Target: a terminase from a viral metagenome, possibly a single domain of it.

Target sequence: MKMKITRREVLNSRGALKILMGYKIPVSVSYRLAKIGIAVEAEAKAITTTTDKMVTDYGVENDKGVKELKTDNEHYKELDELLDGEVNLDVEPVTLPAKVASTCDKCNHNMDKPFEIEPIVLMFLDKFITVG

Starting binder, a 90-residue minibinder: QKKQSFNKKLIAELLFKTIKKQIKKWFKKNGLSKEELEELIKKIAKVYEEFQEETDEEDDEDEDDLQVRMLRKYQEVFNEQGIWKSFLSQ

In silico complex, binder last:
Amino acid sequence: MKMKITRREVLNSRGALKILMGYKIPVSVSYRLAKIGIAVEAEAKAITTTTDKMVTDYGVENDKGVKELKTDNEHYKELDELLDGEVNLDVEPVTLPAKVASTCDKCNHNMDKPFEIEPIVLMFLDKFITVG
Amino acid sequence: QKKQSFNKKLIAELLFKTIKKQIKKWFKKNGLSKEELEELIKKIAKVYEEFQEETDEEDDEDEDDLQVRMLRKYQEVFNEQGIWKSFLSQ
């Protein structure tokens, strides 16, 4: 099964995936997220290789001597179309647990609490994760 | 070794546009005030402008690490504004 996703969304997901993988999560979930991360990284590398070449070929230097492909460049449309294009990733969404175990230091009891994910992370991962 | 600063500028722009869109969607869904939304967008825009100025320089920072750092700065703004979501809720 393949996930349909824009190249723009691929580029945007990298940091959020990295943050999510840093959470304390079950090994089976972590493994599936790692597979998603590998697929995203491979696609992102193809995208950035292409955008690097577009900047080399068509970019215009700014005041600091850095080549840019700004919106008034006649080739910016090609960049925009690339990023809006969809790709198929050979991955499936991952279901995150709704609760995780928590231990009270003073009472030594195991207490479940909601699995907390910062809003900024969730904003970029809606195609990759579902609530369990 | 050589990092293209335009890709980092592009990353910062793409993140900012997505965050703005999601904030507007979240506020509409939760019925919060227009004034709170405008204040939040102004603060997020300030973070974005700081990153855009930063990306004019070549550095060794990986694009993924840059995204993590950007996301953490934006989350700090959310925390200061008391914006919370039930985790795993939409």

All structures and binding outcomes here are computed, not measured.

## Variant 1

Phe6→Gln, Ile11→Leu and Lys17→Leu, all in helix 1, likely make the binder tighter than the starting design. Gln6 gives up the ring's contacts with target Glu68 and Leu69, but keeps Val55 and hydrogen-bonds to Thr56 and the Asp52 backbone. Binder Leu11 settles against target Leu11, while Leu17 only grazes the target. The added polar and hydrophobic contacts may both help. This becomes the template, the design that further swaps build on.

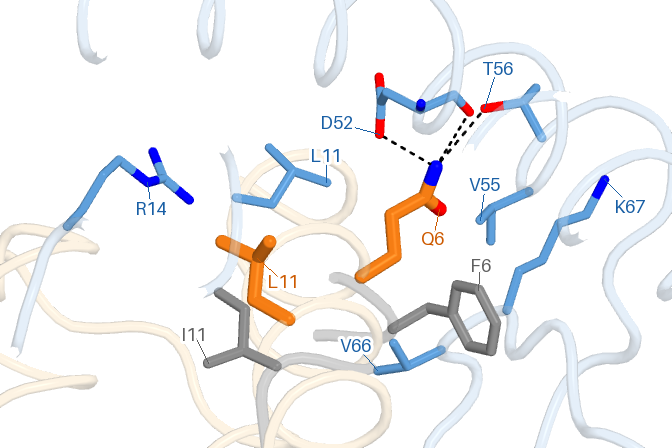
Phe6→Gln and Ile11→Leu near target Leu11, Asp52, Val55 and Thr56, with old side chains gray, new ones orange and target residues blue. These views use one predicted model apiece and draw its polar contacts as dashes; the text counts only contacts that most of the models share.

## Variant 2

For Ile19→Ala, Glu35→Lys and Val68→Ala, we'd expect binding on par with the template's. Binder Ala19 keeps target Phe124 but loses Ile120 and Met123, Ala68 loses target Lys18, and position 35 stays off the interface. Binder Gln22 and Ile23 make new contacts with target Met123, perhaps compensating. The template stays.

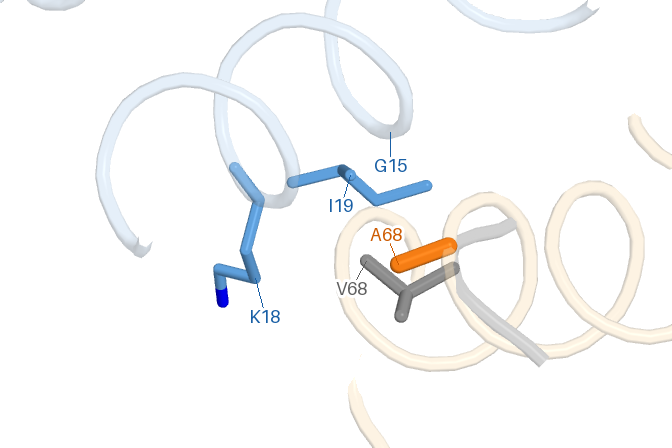
Val68→Ala beside target Gly15, Lys18 and Ile19.

## Variant 3

Predicted binding after Leu71→Met, Phe78→Trp and Trp84→Leu is about the same. In helix 3, Met71 keeps leucine's hydrophobic contacts and adds target Val121. Trp78 covers target Pro119 and Met123, which the smaller Leu84 largely vacates, so the swaps may offset each other. None is kept.

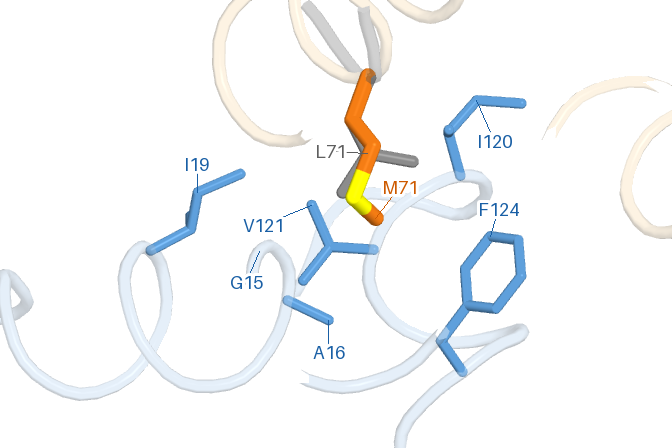
Leu71→Met among target Gly15, Ala16, Ile19, Ile120, Val121 and Phe124.

## Variant 4

Gln6→Thr, Lys9→Gln and Glu63→Ile likely make the binder looser than the template. The shorter Thr6 still touches target Val55 but loses glutamine's hydrogen bonds. Neutralizing positions 9 and 63 removes salt bridges to target Glu68 and Arg14, respectively. Any of these polar losses could matter, and the swaps are dropped.

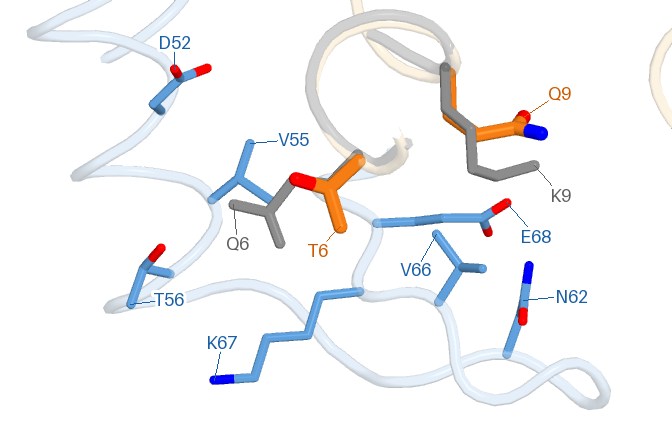
Gln6→Thr and Lys9→Gln near target Asp52, Val55, Thr56 and Glu68.

## Variant 5

With Leu17→Lys, Thr18→Ile and Ile19→Val, we'd expect weaker binding than the template's. Lys17 gains a hydrogen bond to target Tyr76, but Ile18 has no hydroxyl for target Asn12, and Val19 falls short of target Met123. Pressing a bulkier, nonpolar group against the asparagine may contribute. The template holds.

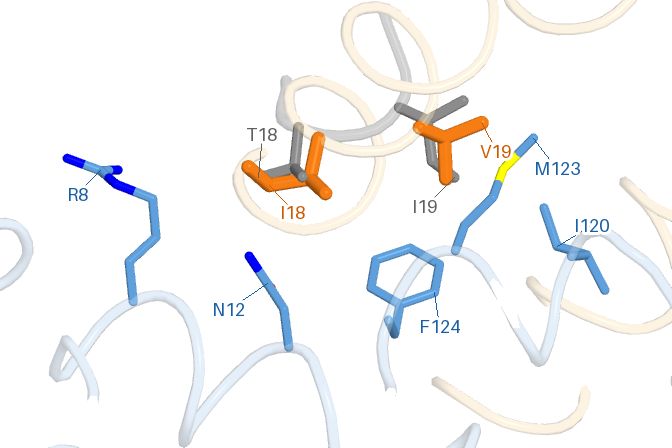
Thr18→Ile and Ile19→Val beside target Asn12, Ile120, Met123 and Phe124.

## Variant 6

Binding after Asn7→Arg, Asp56→Gln and Val68→Ala is predicted to be stronger. Where Asn7 only brushed the target, arginine reaches Thr48 and forms a salt bridge with Asp52. In helix 2, Gln56 keeps the hydrogen bond to target Asn62 while removing a negative charge near target Asp63 and Glu68. Ala68 again loses target Lys18. Better charge matching is a plausible cause, though no swap is tested alone. This is the new template.

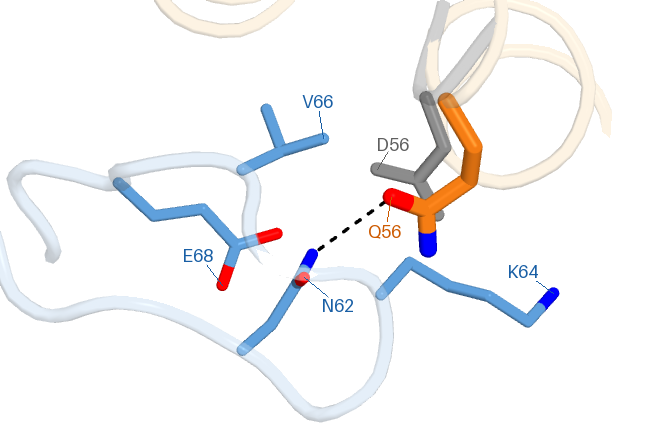
Asp56→Gln near target Asn62, Lys64 and Glu68.

## Variant 7

Glu13→Gln, Leu14→Glu and Phe87→Trp likely leave the binder neither tighter nor looser. Gln13 trades contact with target Lys70 for a hydrogen bond to the Leu69 backbone. Glu14 still touches target Leu83 and adds polar bonds to Arg8 and Tyr76, while Trp87 reaches Met123. Binder Leu11 and Tyr48 lose contacts, possibly cancelling these gains. The template is unchanged.

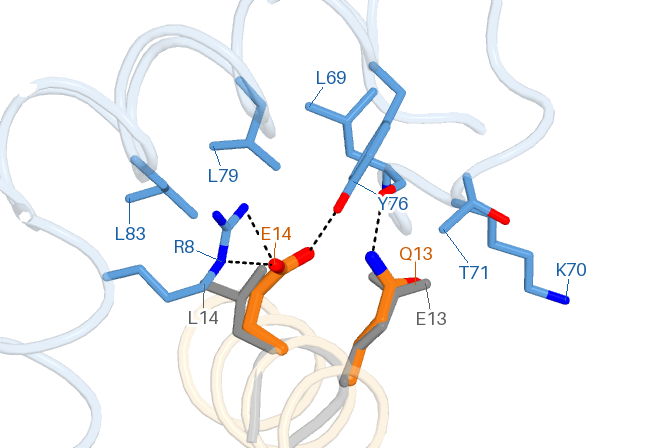
Leu14→Glu and Glu13→Gln near target Arg8, Leu69, Tyr76 and Leu83.

## Variant 8

For Gln6→Ile, Glu13→Trp and Gln75→His, we'd expect much weaker binding than the template's. Ile6 and His75 lose the glutamines' hydrogen bonds to the target backbone, at Lys67 and Ile120 respectively. Trp13 spreads over target Lys70, Thr71 and Tyr76, but binder Lys9 loses its salt bridge to target Glu68. The extra aromatic surface apparently cannot replace these polar links, and nothing carries forward.

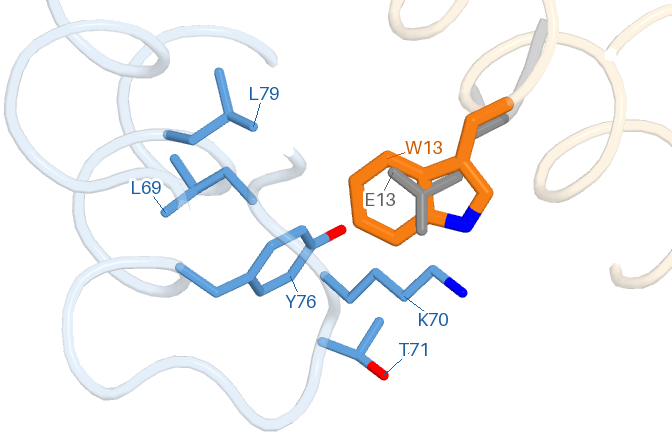
Glu13→Trp beside target Lys70, Thr71 and Tyr76.

## Variant 9

Modelled binding after Leu14→His, Leu17→Gly and Asp65→Gln is much weaker. His14 exchanges hydrophobic contact with target Leu83 for a hydrogen bond to Tyr76. Gln65 stays against target Lys18 but loses the salt bridge. Leu17 made little contact, so any cost of glycine may come from destabilizing helix 1. The template stays.

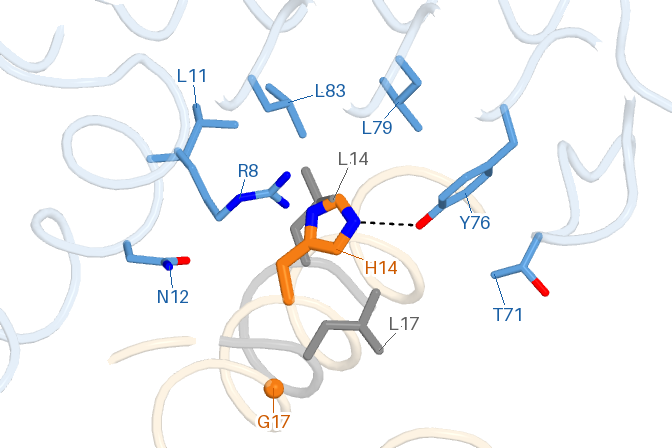
Leu14→His and Leu17→Gly near target Thr71, Tyr76 and Leu83.

## Variant 10

Leu14→Val, Thr18→Ala and Trp84→Phe likely bind about as tightly as the template. Val14 still meets target Leu83, and Phe84 touches both Pro119 and Met123. Ala18 loses the hydrogen bond to target Asn12, which suggests that bond is dispensable and its loss alone does not explain variant 5. The swaps are not adopted.

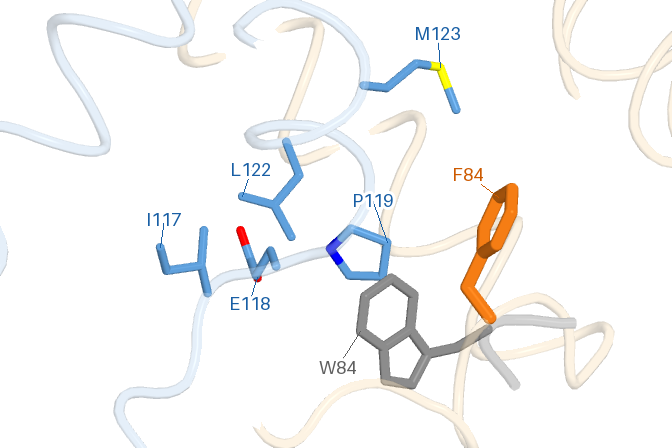
Trp84→Phe beside target Pro119 and Met123.

## Variant 11

With Arg7→Gln, Gln67→Glu and Gln75→Met, we'd expect binding far weaker than the template's. Gln7 reduces the salt bridge with target Asp52 to a hydrogen bond. Glu67 pairs with target Arg14 but loses hydrogen bonds to the backbone of Leu11, Arg14 and Gly15; unlike an amide, a carboxylate cannot donate to carbonyls. Met75 adds hydrophobic contact but loses the bond to the target's Ile120 backbone. All are dropped.

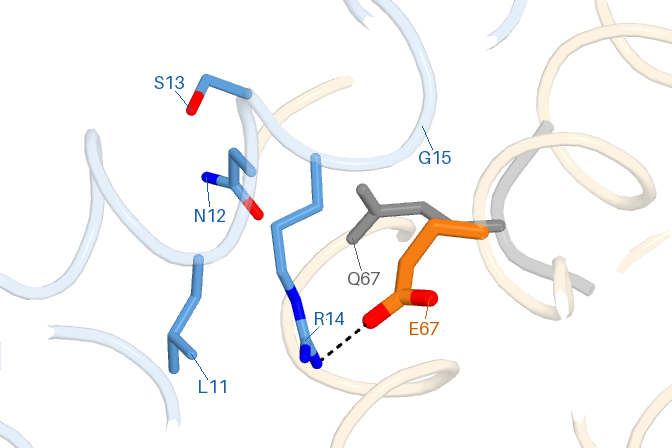
Gln67→Glu beside target Leu11, Asn12, Arg14 and Gly15.

## Variant 12

Predicted binding after Gln22→His, Gln67→Glu and Ala68→Asn is weaker. His22 adds a hydrogen bond to the target's Met123 backbone, while Asn68 loses target Gly15. Glu67 repeats its trade of backbone bonds for target Arg14, and binder Asp64 switches from that arginine to Lys18. This repeat makes Gln67 look important, without proving it. The template holds.

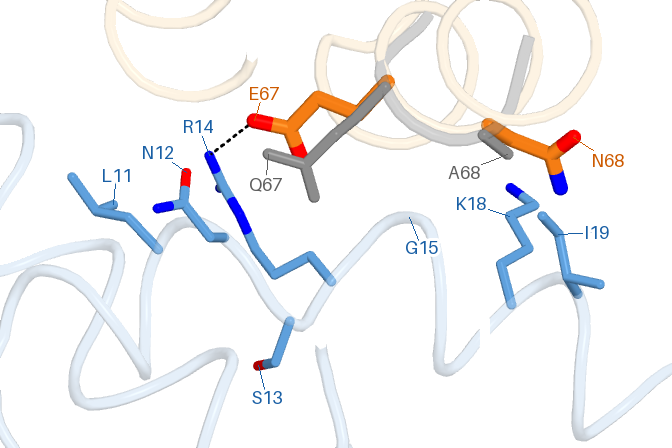
Gln67→Glu and Ala68→Asn near target Arg14, Gly15, Lys18 and Ile19.

## Variant 13

Thr18→Ser, Asp62→Ser and Arg72→Lys likely make the binder neither tighter nor looser. Ser18 preserves the contacts with target Asn12 and Phe124, and Lys72 lies against target Ile19 as arginine did. Ser62, in a loop, gives up a salt bridge to target Lys18, perhaps cheaply because binder Asp65 also supplies one. The template is unchanged.

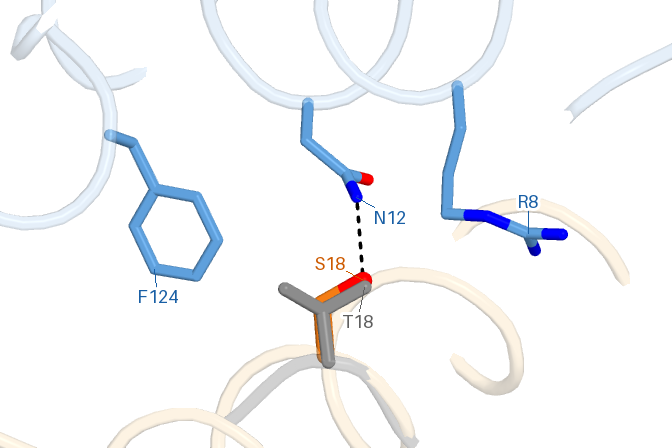
Thr18→Ser beside target Asn12 and Phe124.

## Variant 14

For Glu57→Ala, Asp64→Ile and Trp84→Phe, we'd expect binding to match the template's. Position 57 has no lasting contact either way, and Phe84 keeps target Pro119. Ile64 loses a salt bridge but rests against target Arg14 and Lys18, whose long aliphatic stems can suit a nonpolar neighbor. None is kept.

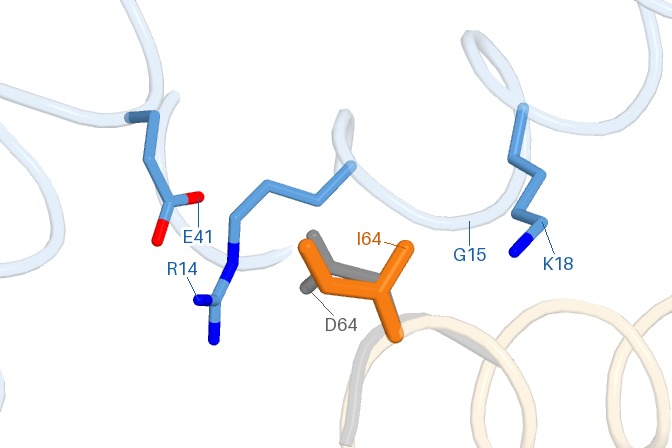
Asp64→Ile beside target Arg14 and Lys18.

## Variant 15

Computed binding after Gln6→Met, Arg72→Lys and Trp84→Phe is essentially the same. Met6 lies along target Asp52, Val55 and Lys67 without glutamine's backbone hydrogen bond, and the other swaps preserve their contacts. Since the threonine and isoleucine variants fared worse, a long, unbranched side chain may matter more here than polarity. The template stays.

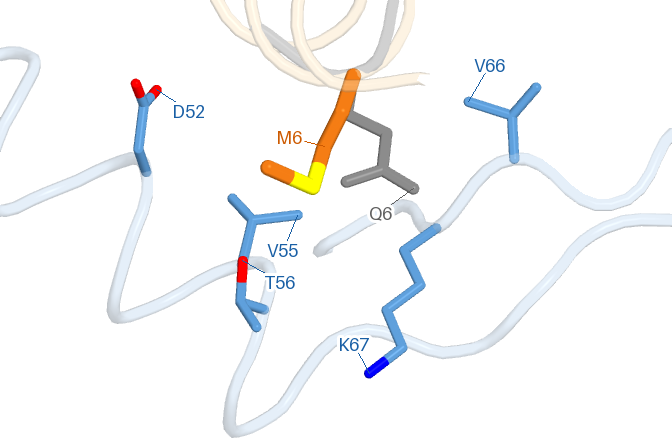
Gln6→Met near target Asp52, Val55 and Lys67.

## Variant 16

Ser5→Asn, Leu71→Ile and Tyr74→His likely loosen binding relative to the template. Asn5 loses a marginal contact with target Val66, and His74 mostly withdraws from target Ile120. Ile71 touches the same residues as leucine, so contacts cannot show whether its branching hurts. Poorer cover of the hydrophobic patch is one possible cause. The swaps are dropped.

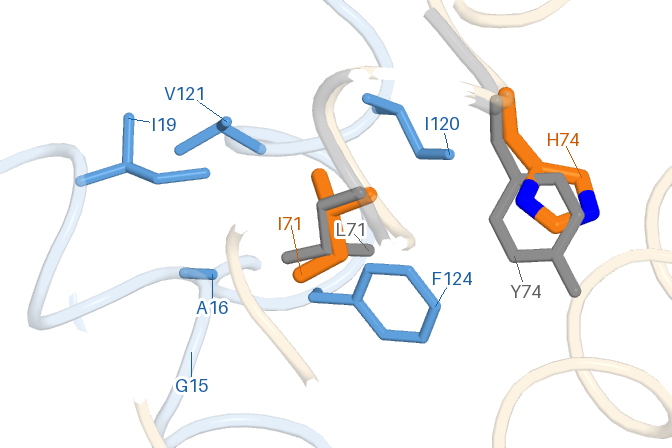
Leu71→Ile and Tyr74→His near target Ile19, Ile120 and Phe124.

## Variant 17

With Leu14→Val, Asp64→Ile and Asn79→Lys, we'd expect binding level with the template's. Val14 retains target Leu83, Ile64 again replaces a salt bridge with nonpolar contact along target Arg14 and Lys18, and position 79 stays clear of the target. Positions 14 and 64 appear to tolerate these swaps, but the template holds.

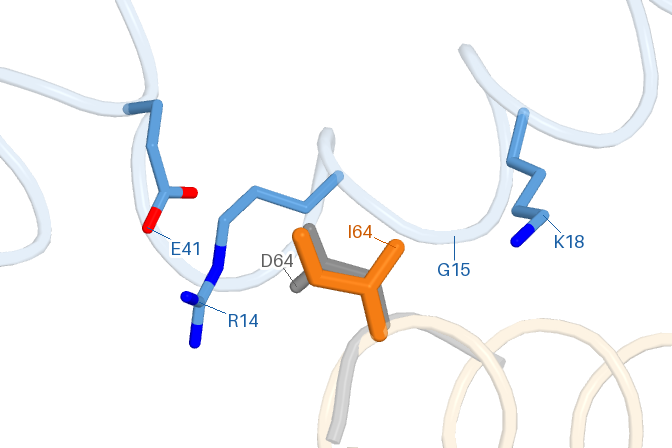
Asp64→Ile near target Arg14, Gly15 and Lys18.

## Variant 18

Binding after Arg7→Tyr, Glu13→Tyr and Asp65→Ser is predicted to be much weaker. Tyr7 and Ser65 still touch target Asp52 and Lys18, respectively, but neither can form a salt bridge. Tyr13 gains hydrogen bonds to target Thr71, while binder Gln6, Tyr48 and Gln56 lose theirs elsewhere. Lost charge pairing and a bulky ring at 13 are both plausible causes. Nothing carries forward.

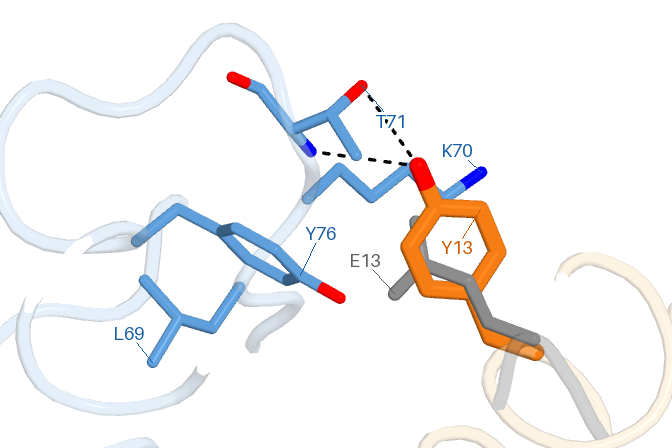
Glu13→Tyr beside target Lys70 and Thr71.

## Best design and target preferences

The best design is variant 6, which carries Phe6→Gln, Asn7→Arg, Ile11→Leu, Lys17→Leu, Asp56→Gln and Val68→Ala. Its modelled interface is confident, and it is predicted to bind far more strongly than the starting design.

Final sequence: QKKQSQRKKLLAELLFLTIKKQIKKWFKKNGLSKEELEELIKKIAKVYEEFQEETQEEDDEDEDDLQARMLRKYQEVFNEQGIWKSFLSQ

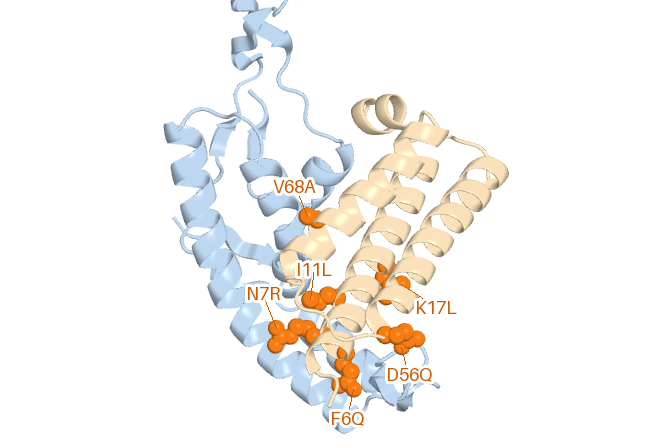
The whole final complex, with the target pale blue, the binder pale orange and side chains that differ from the start as orange spheres.

Binder helices 1 and 3 carry most of the interface. The predictions favor hydrophobic cover of the target patch formed by Ile19, Ile120 and Phe124, supplied by leucine or methionine at binder position 71, with Leu15, Tyr74 and Phe78 around it. They also favor glutamines at binder positions 67 and 75, which hydrogen-bond to the target backbone, and a long, unbranched glutamine or methionine at 6.

Around this patch, the predictions favor matched charges: binder Arg7 for target Asp52, Lys9 for Glu68, Glu63 for Arg14 and Asp65 for Lys18, with neutral Gln56 near the acidic Asp63 and Glu68. Binder positions 62, 64 and 84 look more forgiving, as does 18 if it stays small.

Because swaps always came in groups, what to avoid is inferred. The predictions disfavor glutamate at binder position 67, replacing Gln75, removing the charge at 7 or 65, β-branched residues at 6, large aromatics at 13 and glycine at 17.